Antibody Fv variants against a NifU family protein

The target is a bacterial SUF system FeS assembly protein of the NifU family.

Target sequence: MEQQLNELYHPLILEHNQHPRHYEKHPEAGVILDAYNSLCGDKFKLYLDIKEGRVVQASFSGYGCAVSKAATSVLVDKIQGKTLEEVKILLGDYFAATKTEHKLAIDIDPDLLAFAAAKKFPGRLKCAVLSWEAMEEYLQRR

Starting Fv, numbered sequentially along each chain: VH: QITLKESGPTLVKPTQTLTLTCTVSGFSLTEYDVHWIRQPPGKALEWLGVIWGKSKAYYNAAFMSRLTITKDNSKNQVVLTMNNMDPVDTATYYCAREDLVIAYFDYWGQGTLVTVSS VL: DIQMTQSPSSLSASVGDRVTITCKASQDILYFLAWYQQKPGKAPKLLIYDASKRHTGVPDRFSGSGYGTDFTFTISSLQPEDIATYFCQQNQQLPFTFGQGTKLEIK

A model of the two together, with the target as the first chain:
Amino acid sequence: MEQQLNELYHPLILEHNQHPRHYEKHPEAGVILDAYNSLCGDKFKLYLDIKEGRVVQASFSGYGCAVSKAATSVLVDKIQGKTLEEVKILLGDYFAATKTEHKLAIDIDPDLLAFAAAKKFPGRLKCAVLSWEAMEEYLQRR
Amino acid sequence: QITLKESGPTLVKPTQTLTLTCTVSGFSLTEYDVHWIRQPPGKALEWLGVIWGKSKAYYNAAFMSRLTITKDNSKNQVVLTMNNMDPVDTATYYCAREDLVIAYFDYWGQGTLVTVSS
Amino acid sequence: DIQMTQSPSSLSASVGDRVTITCKASQDILYFLAWYQQKPGKAPKLLIYDASKRHTGVPDRFSGSGYGTDFTFTISSLQPEDIATYFCQQNQQLPFTFGQGTKLEIK
């Protein structure tokens, strides 16, 4: 258990866990997504305002482990002001960084690569992708 | 009009299985999360687990090997099952609702004292 | 798990006194802390959430403050009906954890 945390101690993950971005409730948001992980006890809500295919505001609230909070913080920070098409590209890059067994592509944003080690640890991959998969599911249903 | 009420046996013998039912009114179990919390006599509250609105459950690691929480949305019931009871499990058992907006426990049941003894 | 430690464990005060109780978290929980009142034989009642916000119907004499790891709960002018045990709870992560409580008595 402690050994898993040592390999997940990327400085970016620690920073986002201690200083989460847009970590606030917006119950009046036009889109509210739930993200639950029963393996780690994570529960987050994503609050999105989308106008003309662009994320004009994103925030999150909830509770969870350090990895899941950091990953959600990175998500809401990176999607601010992006078009939904740009968000789809961002999701693709994140899933390439976190879900593939191949050597990491050098063109992927270093902030996303910070989560690459999560796939090596049981249950940590779900923590890393929880909110990102909720966003992917939302985009597929539109 | 929001209520939660715990029901079940008040006396259980060591090694037996405890089953408690939380019956709710005034809100939907598909929308709200319900938690089980216990309080041993004269001691701090201990969080046992949660059943989320999406019907997923998560348990405190200290109890997870013998704890199950399920629900029946149509009957407005959340069920706690705890195997292999021991005298140290003597406590008042509460179910509580997590509020959607503030995310703290805004409504609690009255509690039911469960005594585990020979 | 995040450990919550309260101080003092018990406290005796007179009607009209200002009462202060502290809660310390074993790690940074930002503002994700609540204060509850529990009268003997009763379920807990939420007083303060998000460290400093009063829950609906809670009298103005109850207040909370703090951020990070150190939190304070205050009763500005103690009333006879405030005899109870008071405790904090963090909701930053599961398992939710509670302070051991401060038993408040009237002299």
């Amino acid at each position: 258990m402690e050994q898993q945390l040592n390999e997940l101690y990327h400085p970016l993950i620690l920073e986002h866990n201690q200083h989460p971005r847009h970590y606030e409730k917006h119950p009046e948001a036009g889109v509210i997504l739930d993200a639950y992980n029963s393996l780690c006890g994570d529960k987050f809500k994503l609050y999105l305002d989308i106008k003309e295919g662009r994320v004009v505001q994103a925030s999150f609230s909830g509770y969870g482990c350090a990895v899941s909070k950091a990953a959600t913080s990175v998500l809401v920070d990176k999607i601010q002001g992006k078009t939904l098409e740009e968000v789809k590209i961002l999701l693709g890059d994140y899933f390439a960084a976190t879900k593939t067994e191949h050597k990491l592509a050098i063109d992927i944003d270093p902030d996303l690569l910070a989560f690459a080690a999560a796939k090596k640890f049981p249950g940590r991959l779900k923590c890393a992708v929880l909110s990102w998969e909720a966003m992917e599911e939302y985009l597929q249903r539109r | 009009q929001i209520t939660l009420k715990e029901s079940g046996p008040t006396l259980v013998k060591p090694t037996q299985t405890l089953t408690l039912t939380c019956t709710v009114s005034g809100f939907s179990l598909t929308e709200y999360d319900v938690h089980w919390i216990r309080q041993p006599p004269g001691k701090a509250l201990e969080w046992l687990g949660v059943i989320w609105g999406k019907s997923k459950a998560y348990y405190n690691a200290a109890f997870m090997s013998r704890l199950t929480i399920t629900k029946d949305n149509s009957k407005n019931q959340v069920v706690l099952t705890m195997n292999n009871m021991d005298p140290v499990d003597t406590a008042t058992y509460y179910c509580a609702r997590e509020d959607l907006v503030i995310a703290y426990f805004d409504y609690w049941g009255q509690g039911t004292l469960v005594t585990v003894s020979s | 798990d995040i450990q919550m430690t309260q101080s003092p464990s018990s406290l005796s005060a007179s009607v009209g006194d200002r009462v202060t109780i502290t809660c310390k978290a074993s790690q940074d929980i930002l503002y994700f802390l609540a204060w509850y009142q529990q009268k003997p034989g009763k379920a807990p009642k939420l007083l303060i959430y998000d460290a400093s916000k009063r829950h609906t119907g809670v009298p103005d004499r109850f207040s909370g403050s703090g951020y990070g790891t150190d939190f304070t709960f205050t009763i500005s002018s103690l009333q006879p009906e405030d005899i109870a045990t008071y405790f904090c709870q963090q909701n930053q992560q599961l398992p939710f954890t509670f302070g051991q409580g401060t038993k408040l008595e009237i002299k």

All structures and binding outcomes here are computed predictions, and none has been measured experimentally.

The first candidate carries heavy-chain D33Y+V101Y. In the starting design, D33 in CDR-H1 forms a salt bridge with target K43, and V101 in CDR-H3 makes a backbone hydrogen bond to target K25. The result is a large predicted loss, so the start remains the current lead. No reliable pose emerges; removing the charge opposite K43 is a plausible cause, but either tyrosine could be responsible.

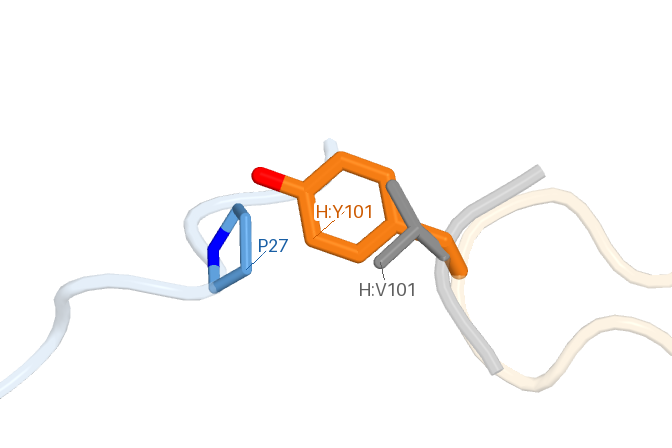
Heavy-chain V101Y is laid onto the earlier pose near target P27, with the old side chain gray, the new one orange and the target blue. Dashes in these pictures mark polar contacts in a single prediction; some don't hold up in repeat predictions, and the text doesn't count them.

Next comes heavy-chain Y58N + light-chain Y31W. Y58 lies against target S38, L39, C40 and G41, while Y31 only grazes target Y23. This too gives a large predicted loss, with no dependable pose. Asparagine probably cannot cover that stretch as a ring does, though the tryptophan may contribute.

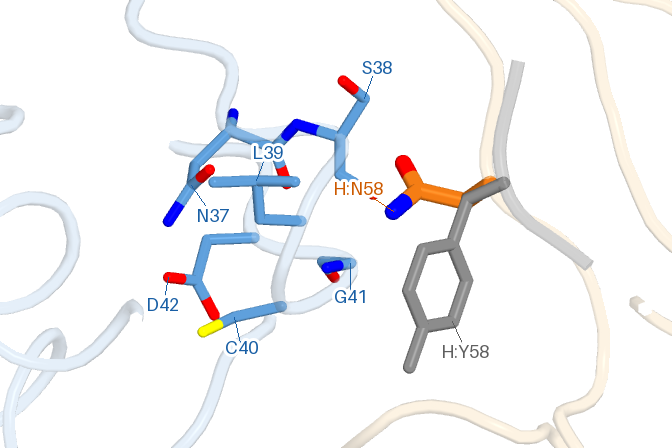
Heavy-chain Y58N is overlaid on the earlier pose beside target N37 through D42.

Light-chain Y31N+L94I changes the same marginal tyrosine along with L94, which rests on target G41 and Y63. A large predicted loss follows, and the Fv cannot be placed with confidence. Isoleucine branches closer to the backbone and may fit poorly, but its effect cannot be separated from that of Y31N.

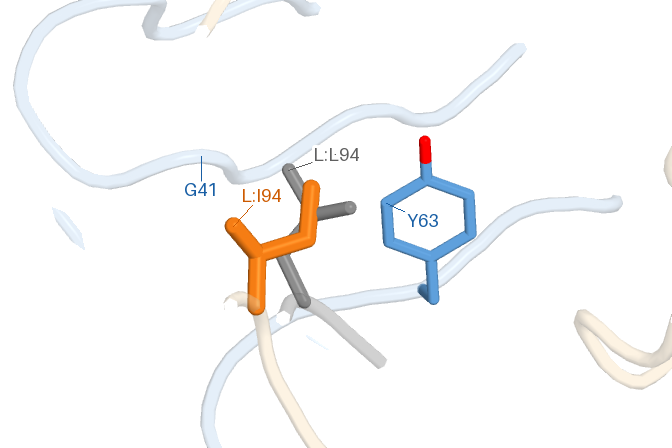
Light-chain L94I is shown with target G41 and Y63.

Light-chain Q92D alters a CDR-L3 residue whose backbone hydrogen-bonds to the backbone of target G64. Predicted binding is essentially unchanged, and the mutation is not kept. Aspartate preserves that bond and adds a salt bridge to target K69, whose benefit may be offset by the cost of stripping water from the charges.

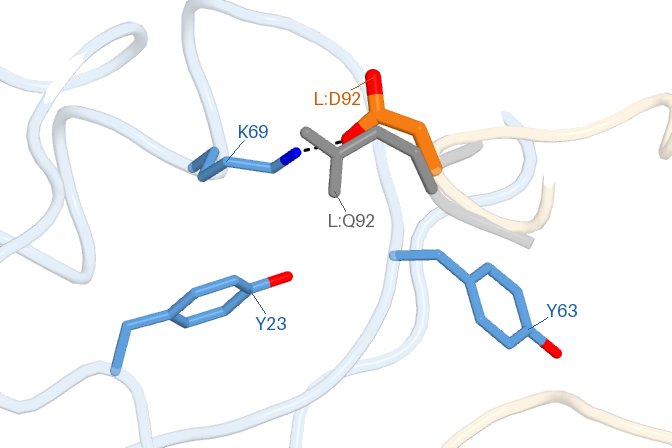
Light-chain Q92D appears among target Y23, Y63 and K69.

Heavy-chain D33W replaces the acidic partner of target K43 and nothing else. That alone produces a large predicted loss. There is no trustworthy pose to inspect, but the position likely needs its negative charge, its small size, or both.

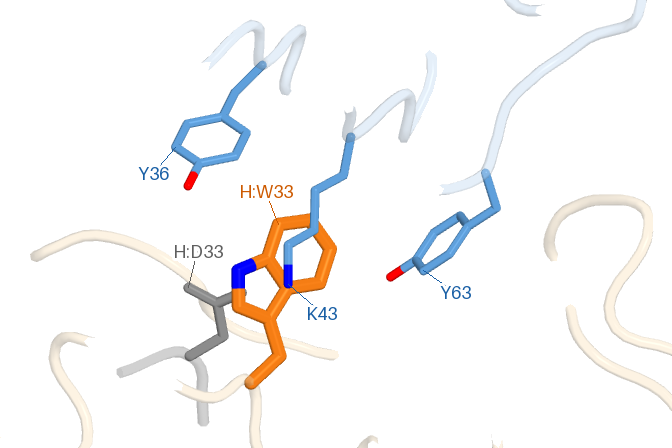
Heavy-chain D33W is drawn with target Y36, K43 and Y63.

In CDR-H2, heavy-chain A57H+Y58M changes an alanine that brushes target S38 and the tyrosine covering target S38 through G41. The pair brings a predicted loss. H57 still hardly reaches S38, and M58 packs only against G41, so reduced coverage seems the likeliest explanation.

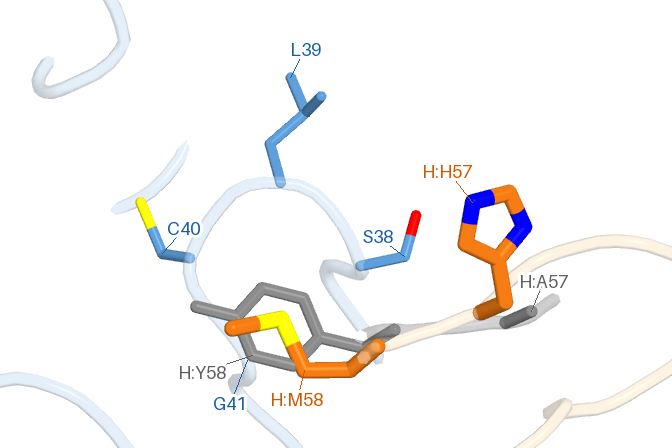
Heavy-chain A57H+Y58M is shown beside target S38, L39, C40 and G41.

Light-chain L94M+F96W swaps two CDR-L3 residues that lean on target Y63, with L94 also touching target G41. The predicted loss is large and leaves the pose uncertain. A longer chain and a bigger ring may crowd the space around Y63.

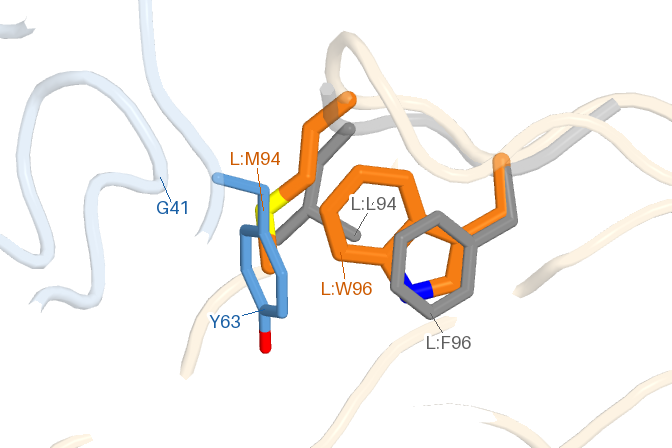
Light-chain L94M+F96W is superimposed on the earlier pose with target G41 and Y63.

Light-chain L94Y changes only the leucine against target G41 and Y63. It also comes out as a large predicted loss without a convincing pose. Together with the isoleucine and methionine candidates, this suggests that leucine's shape matters beyond its being hydrophobic.

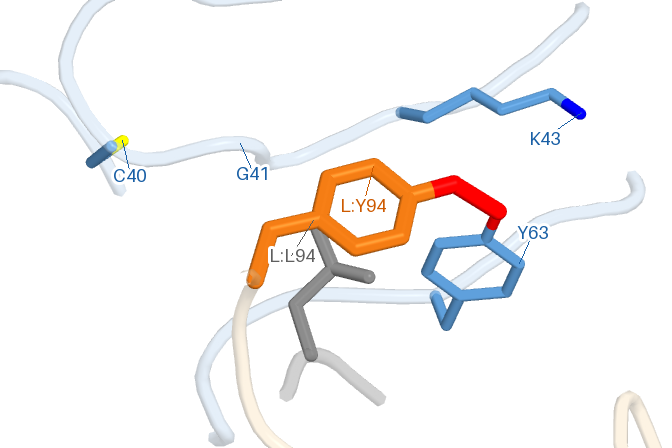
Light-chain L94Y appears with target C40, G41, K43 and Y63.

Light-chain Y31H replaces the tyrosine that skims target Y23. There is no appreciable predicted change, and the start stays the current lead. Histidine makes the same glancing contact. That tolerance hints that the earlier losses involving position 31 came from the accompanying mutations, although tryptophan and asparagine are untested there alone.

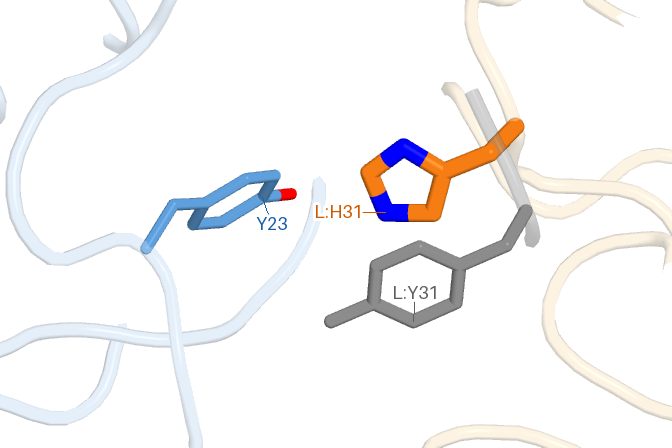
Light-chain Y31H is drawn next to target Y23.

Heavy-chain G53R+A103M puts longer side chains at two positions, in CDR-H2 and CDR-H3, that have no consistent contact with the target. The outcome is a large predicted gain, and this candidate becomes the current lead. R53 forms a salt bridge with target D34 and both hydrogen-bonds to and lies against target Y36, while M103 packs against target K45 and G62. Both appear to extend the interface across the target's strands, and neither can be credited alone.

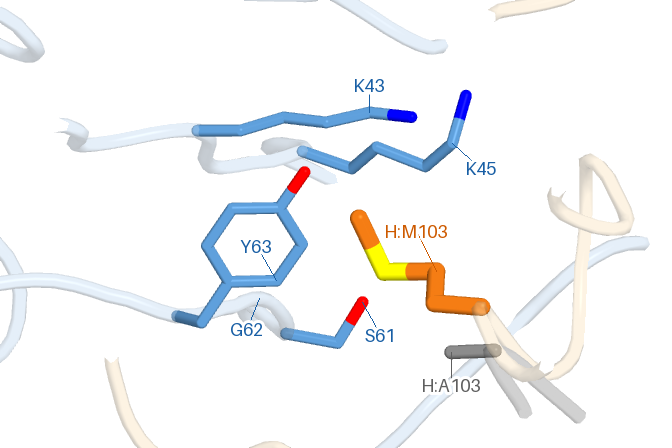
Heavy-chain A103M is shown among target K43, K45, S61, G62 and Y63.

On that background, heavy-chain D33I + light-chain N91L replaces the aspartate paired with target K43 and an asparagine at the fringe of target Y63. The candidate suffers a large predicted loss and has no settled pose. Isoleucine is much smaller than tryptophan, which points toward missing charge as the problem at position 33, though N91L clouds the comparison.

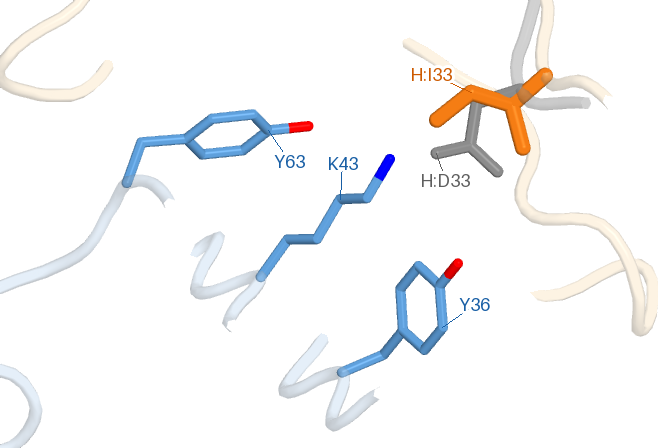
Heavy-chain D33I is laid onto the earlier pose near target Y36, K43 and Y63.

Heavy-chain Y58Q + light-chain F32W exchanges two aromatics: Y58, now lying on target S38, C40 and G41, and F32, which packs against target Y23. Again the predicted loss is large. Q58 holds only G41, adding a hydrogen bond to its backbone. W32 hydrogen-bonds to Y23 and spreads onto target K25 and S61, but heavy-chain W52 loses its packing with target Y36, N37 and D42. The thinner CDR-H2 contact probably outweighs the additions, whichever mutation causes it.

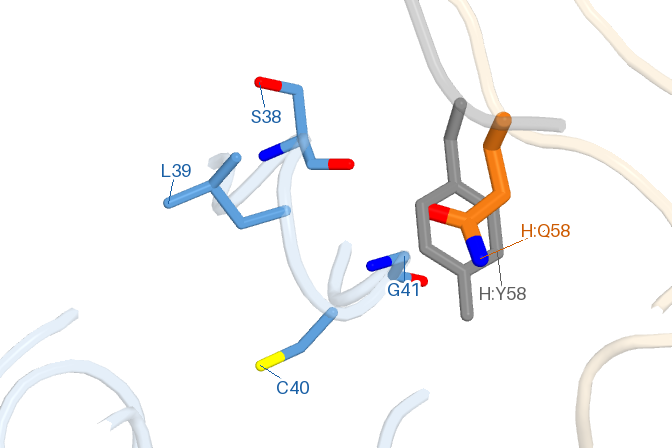
Heavy-chain Y58Q appears beside target S38, L39, C40 and G41.

Heavy-chain Y58F + light-chain L94Y alters two residues that both touch target G41. A large predicted loss results, with the binding geometry unresolved. L94Y did as much alone in the starting design, so this says little about whether Y58 needs its hydroxyl.

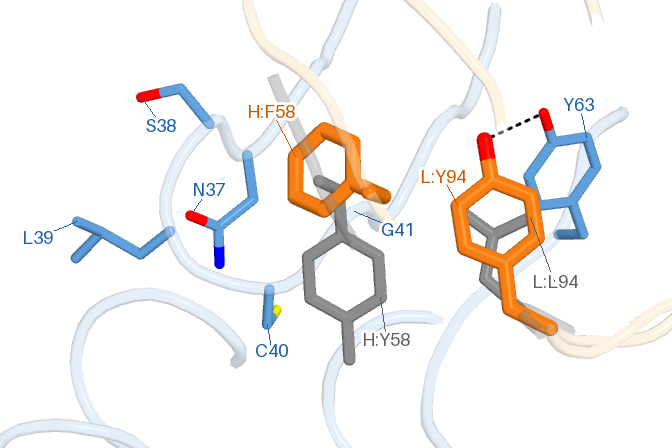
Heavy-chain Y58F + light-chain L94Y is drawn with target N37 through G41 and Y63.

Heavy-chain D33L + light-chain D50Y substitutes the aspartates that pair with target K43 and K25, respectively. This registers as a large predicted loss, again lacking a credible pose. Neither replacement can form a salt bridge, which likely explains it, although the share due to D50Y is unknown.

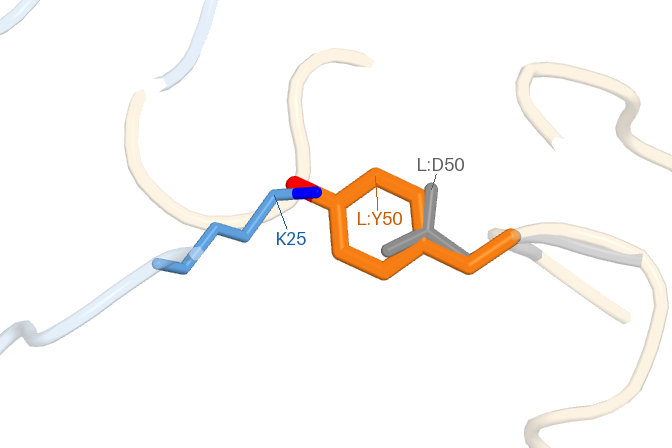
Light-chain D50Y is overlaid on the earlier pose beside target K25.

Heavy-chain L100D + light-chain Q92N changes a leucine that scarcely meets target K45 and the glutamine whose backbone bonds to target G64. It yields a predicted gain and takes over as the current lead. D100 makes a salt bridge with K45, despite sitting near the like charge of target D34; heavy-chain R53 similarly ends up near K45. N92 retains the G64 bond and adds hydrogen bonds to target K69. The new polar pairings presumably outweigh the repulsions, but either mutation could carry the gain.

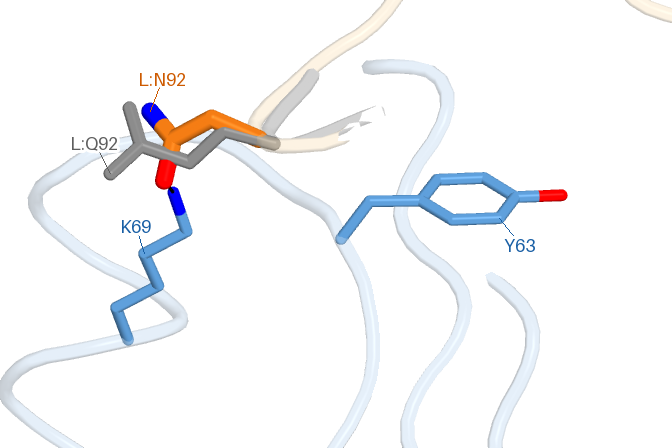
Light-chain Q92N is shown with target Y63 and K69.

Light-chain F32N replaces the CDR-L1 ring that rests against target Y23. The change brings a predicted gain and is carried forward. N32 still packs against Y23 and now hydrogen-bonds to it, and neighboring light-chain Y31 settles onto the same ring. Tryptophan also made that hydrogen bond, in a losing pair of mutations, so the advantage may lie in supplying it from a compact side chain that leaves room for Y31.

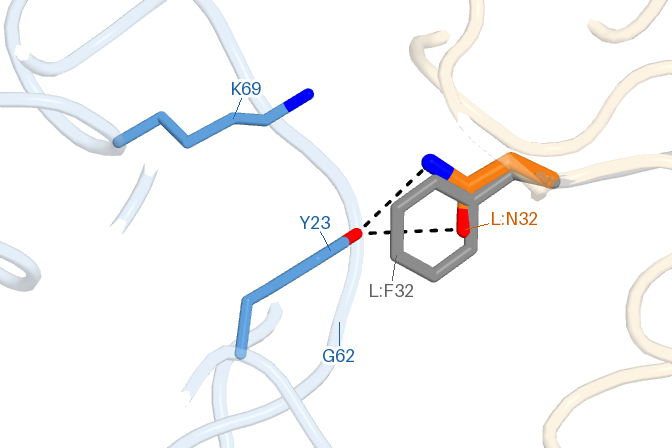
Light-chain F32N appears with target Y23, G62 and K69.

The best design overall combines heavy-chain G53R+L100D+A103M with light-chain F32N+Q92N. It shows a large predicted gain over the start, and its interface is modelled with confidence.

Final sequence: VH: QITLKESGPTLVKPTQTLTLTCTVSGFSLTEYDVHWIRQPPGKALEWLGVIWRKSKAYYNAAFMSRLTITKDNSKNQVVLTMNNMDPVDTATYYCAREDDVIMYFDYWGQGTLVTVSS VL: DIQMTQSPSSLSASVGDRVTITCKASQDILYNLAWYQQKPGKAPKLLIYDASKRHTGVPDRFSGSGYGTDFTFTISSLQPEDIATYFCQQNNQLPFTFGQGTKLEIK

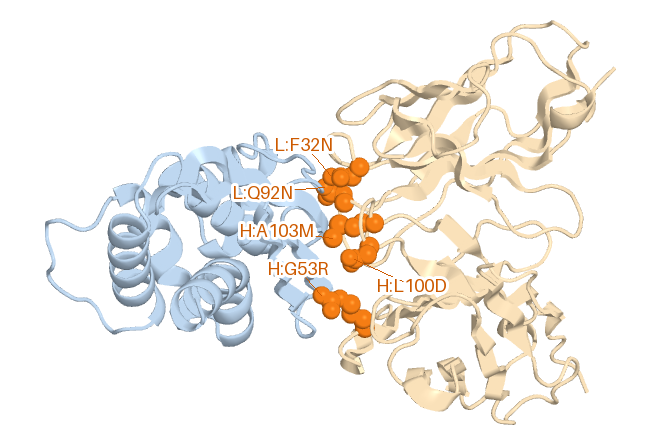
The whole final complex is shown with the target pale blue, the binder pale orange and the side chains that differ from the start as orange spheres.

Against this target, the predictions favor a binder that meets the lysines with acids: heavy-chain D33 and E98 at target K43, heavy-chain D100 at target K45, and light-chain D50 at target K25. The evidence is strongest for D33, since every candidate replacing it shows a large predicted loss. An added salt bridge is not automatically useful, however, as light-chain Q92D shows at target K69.

They also favor broad aromatic cover of target Y36 through D42 by heavy-chain W52 and Y58, and close packing around target Y63 by light-chain L94 and F96. Long side chains at heavy-chain 53 and 103, arginine and methionine together, reach otherwise underused strand surface. Compact amides suit light-chain 32, facing target Y23, and possibly light-chain 92, where the backbone bond to target G64 survives each substitution tried. The changes to avoid, on these predictions, are hydrophobic or aromatic residues at heavy-chain 33, nonaromatic residues at heavy-chain 58, and departures from leucine at light-chain 94, most clearly tyrosine.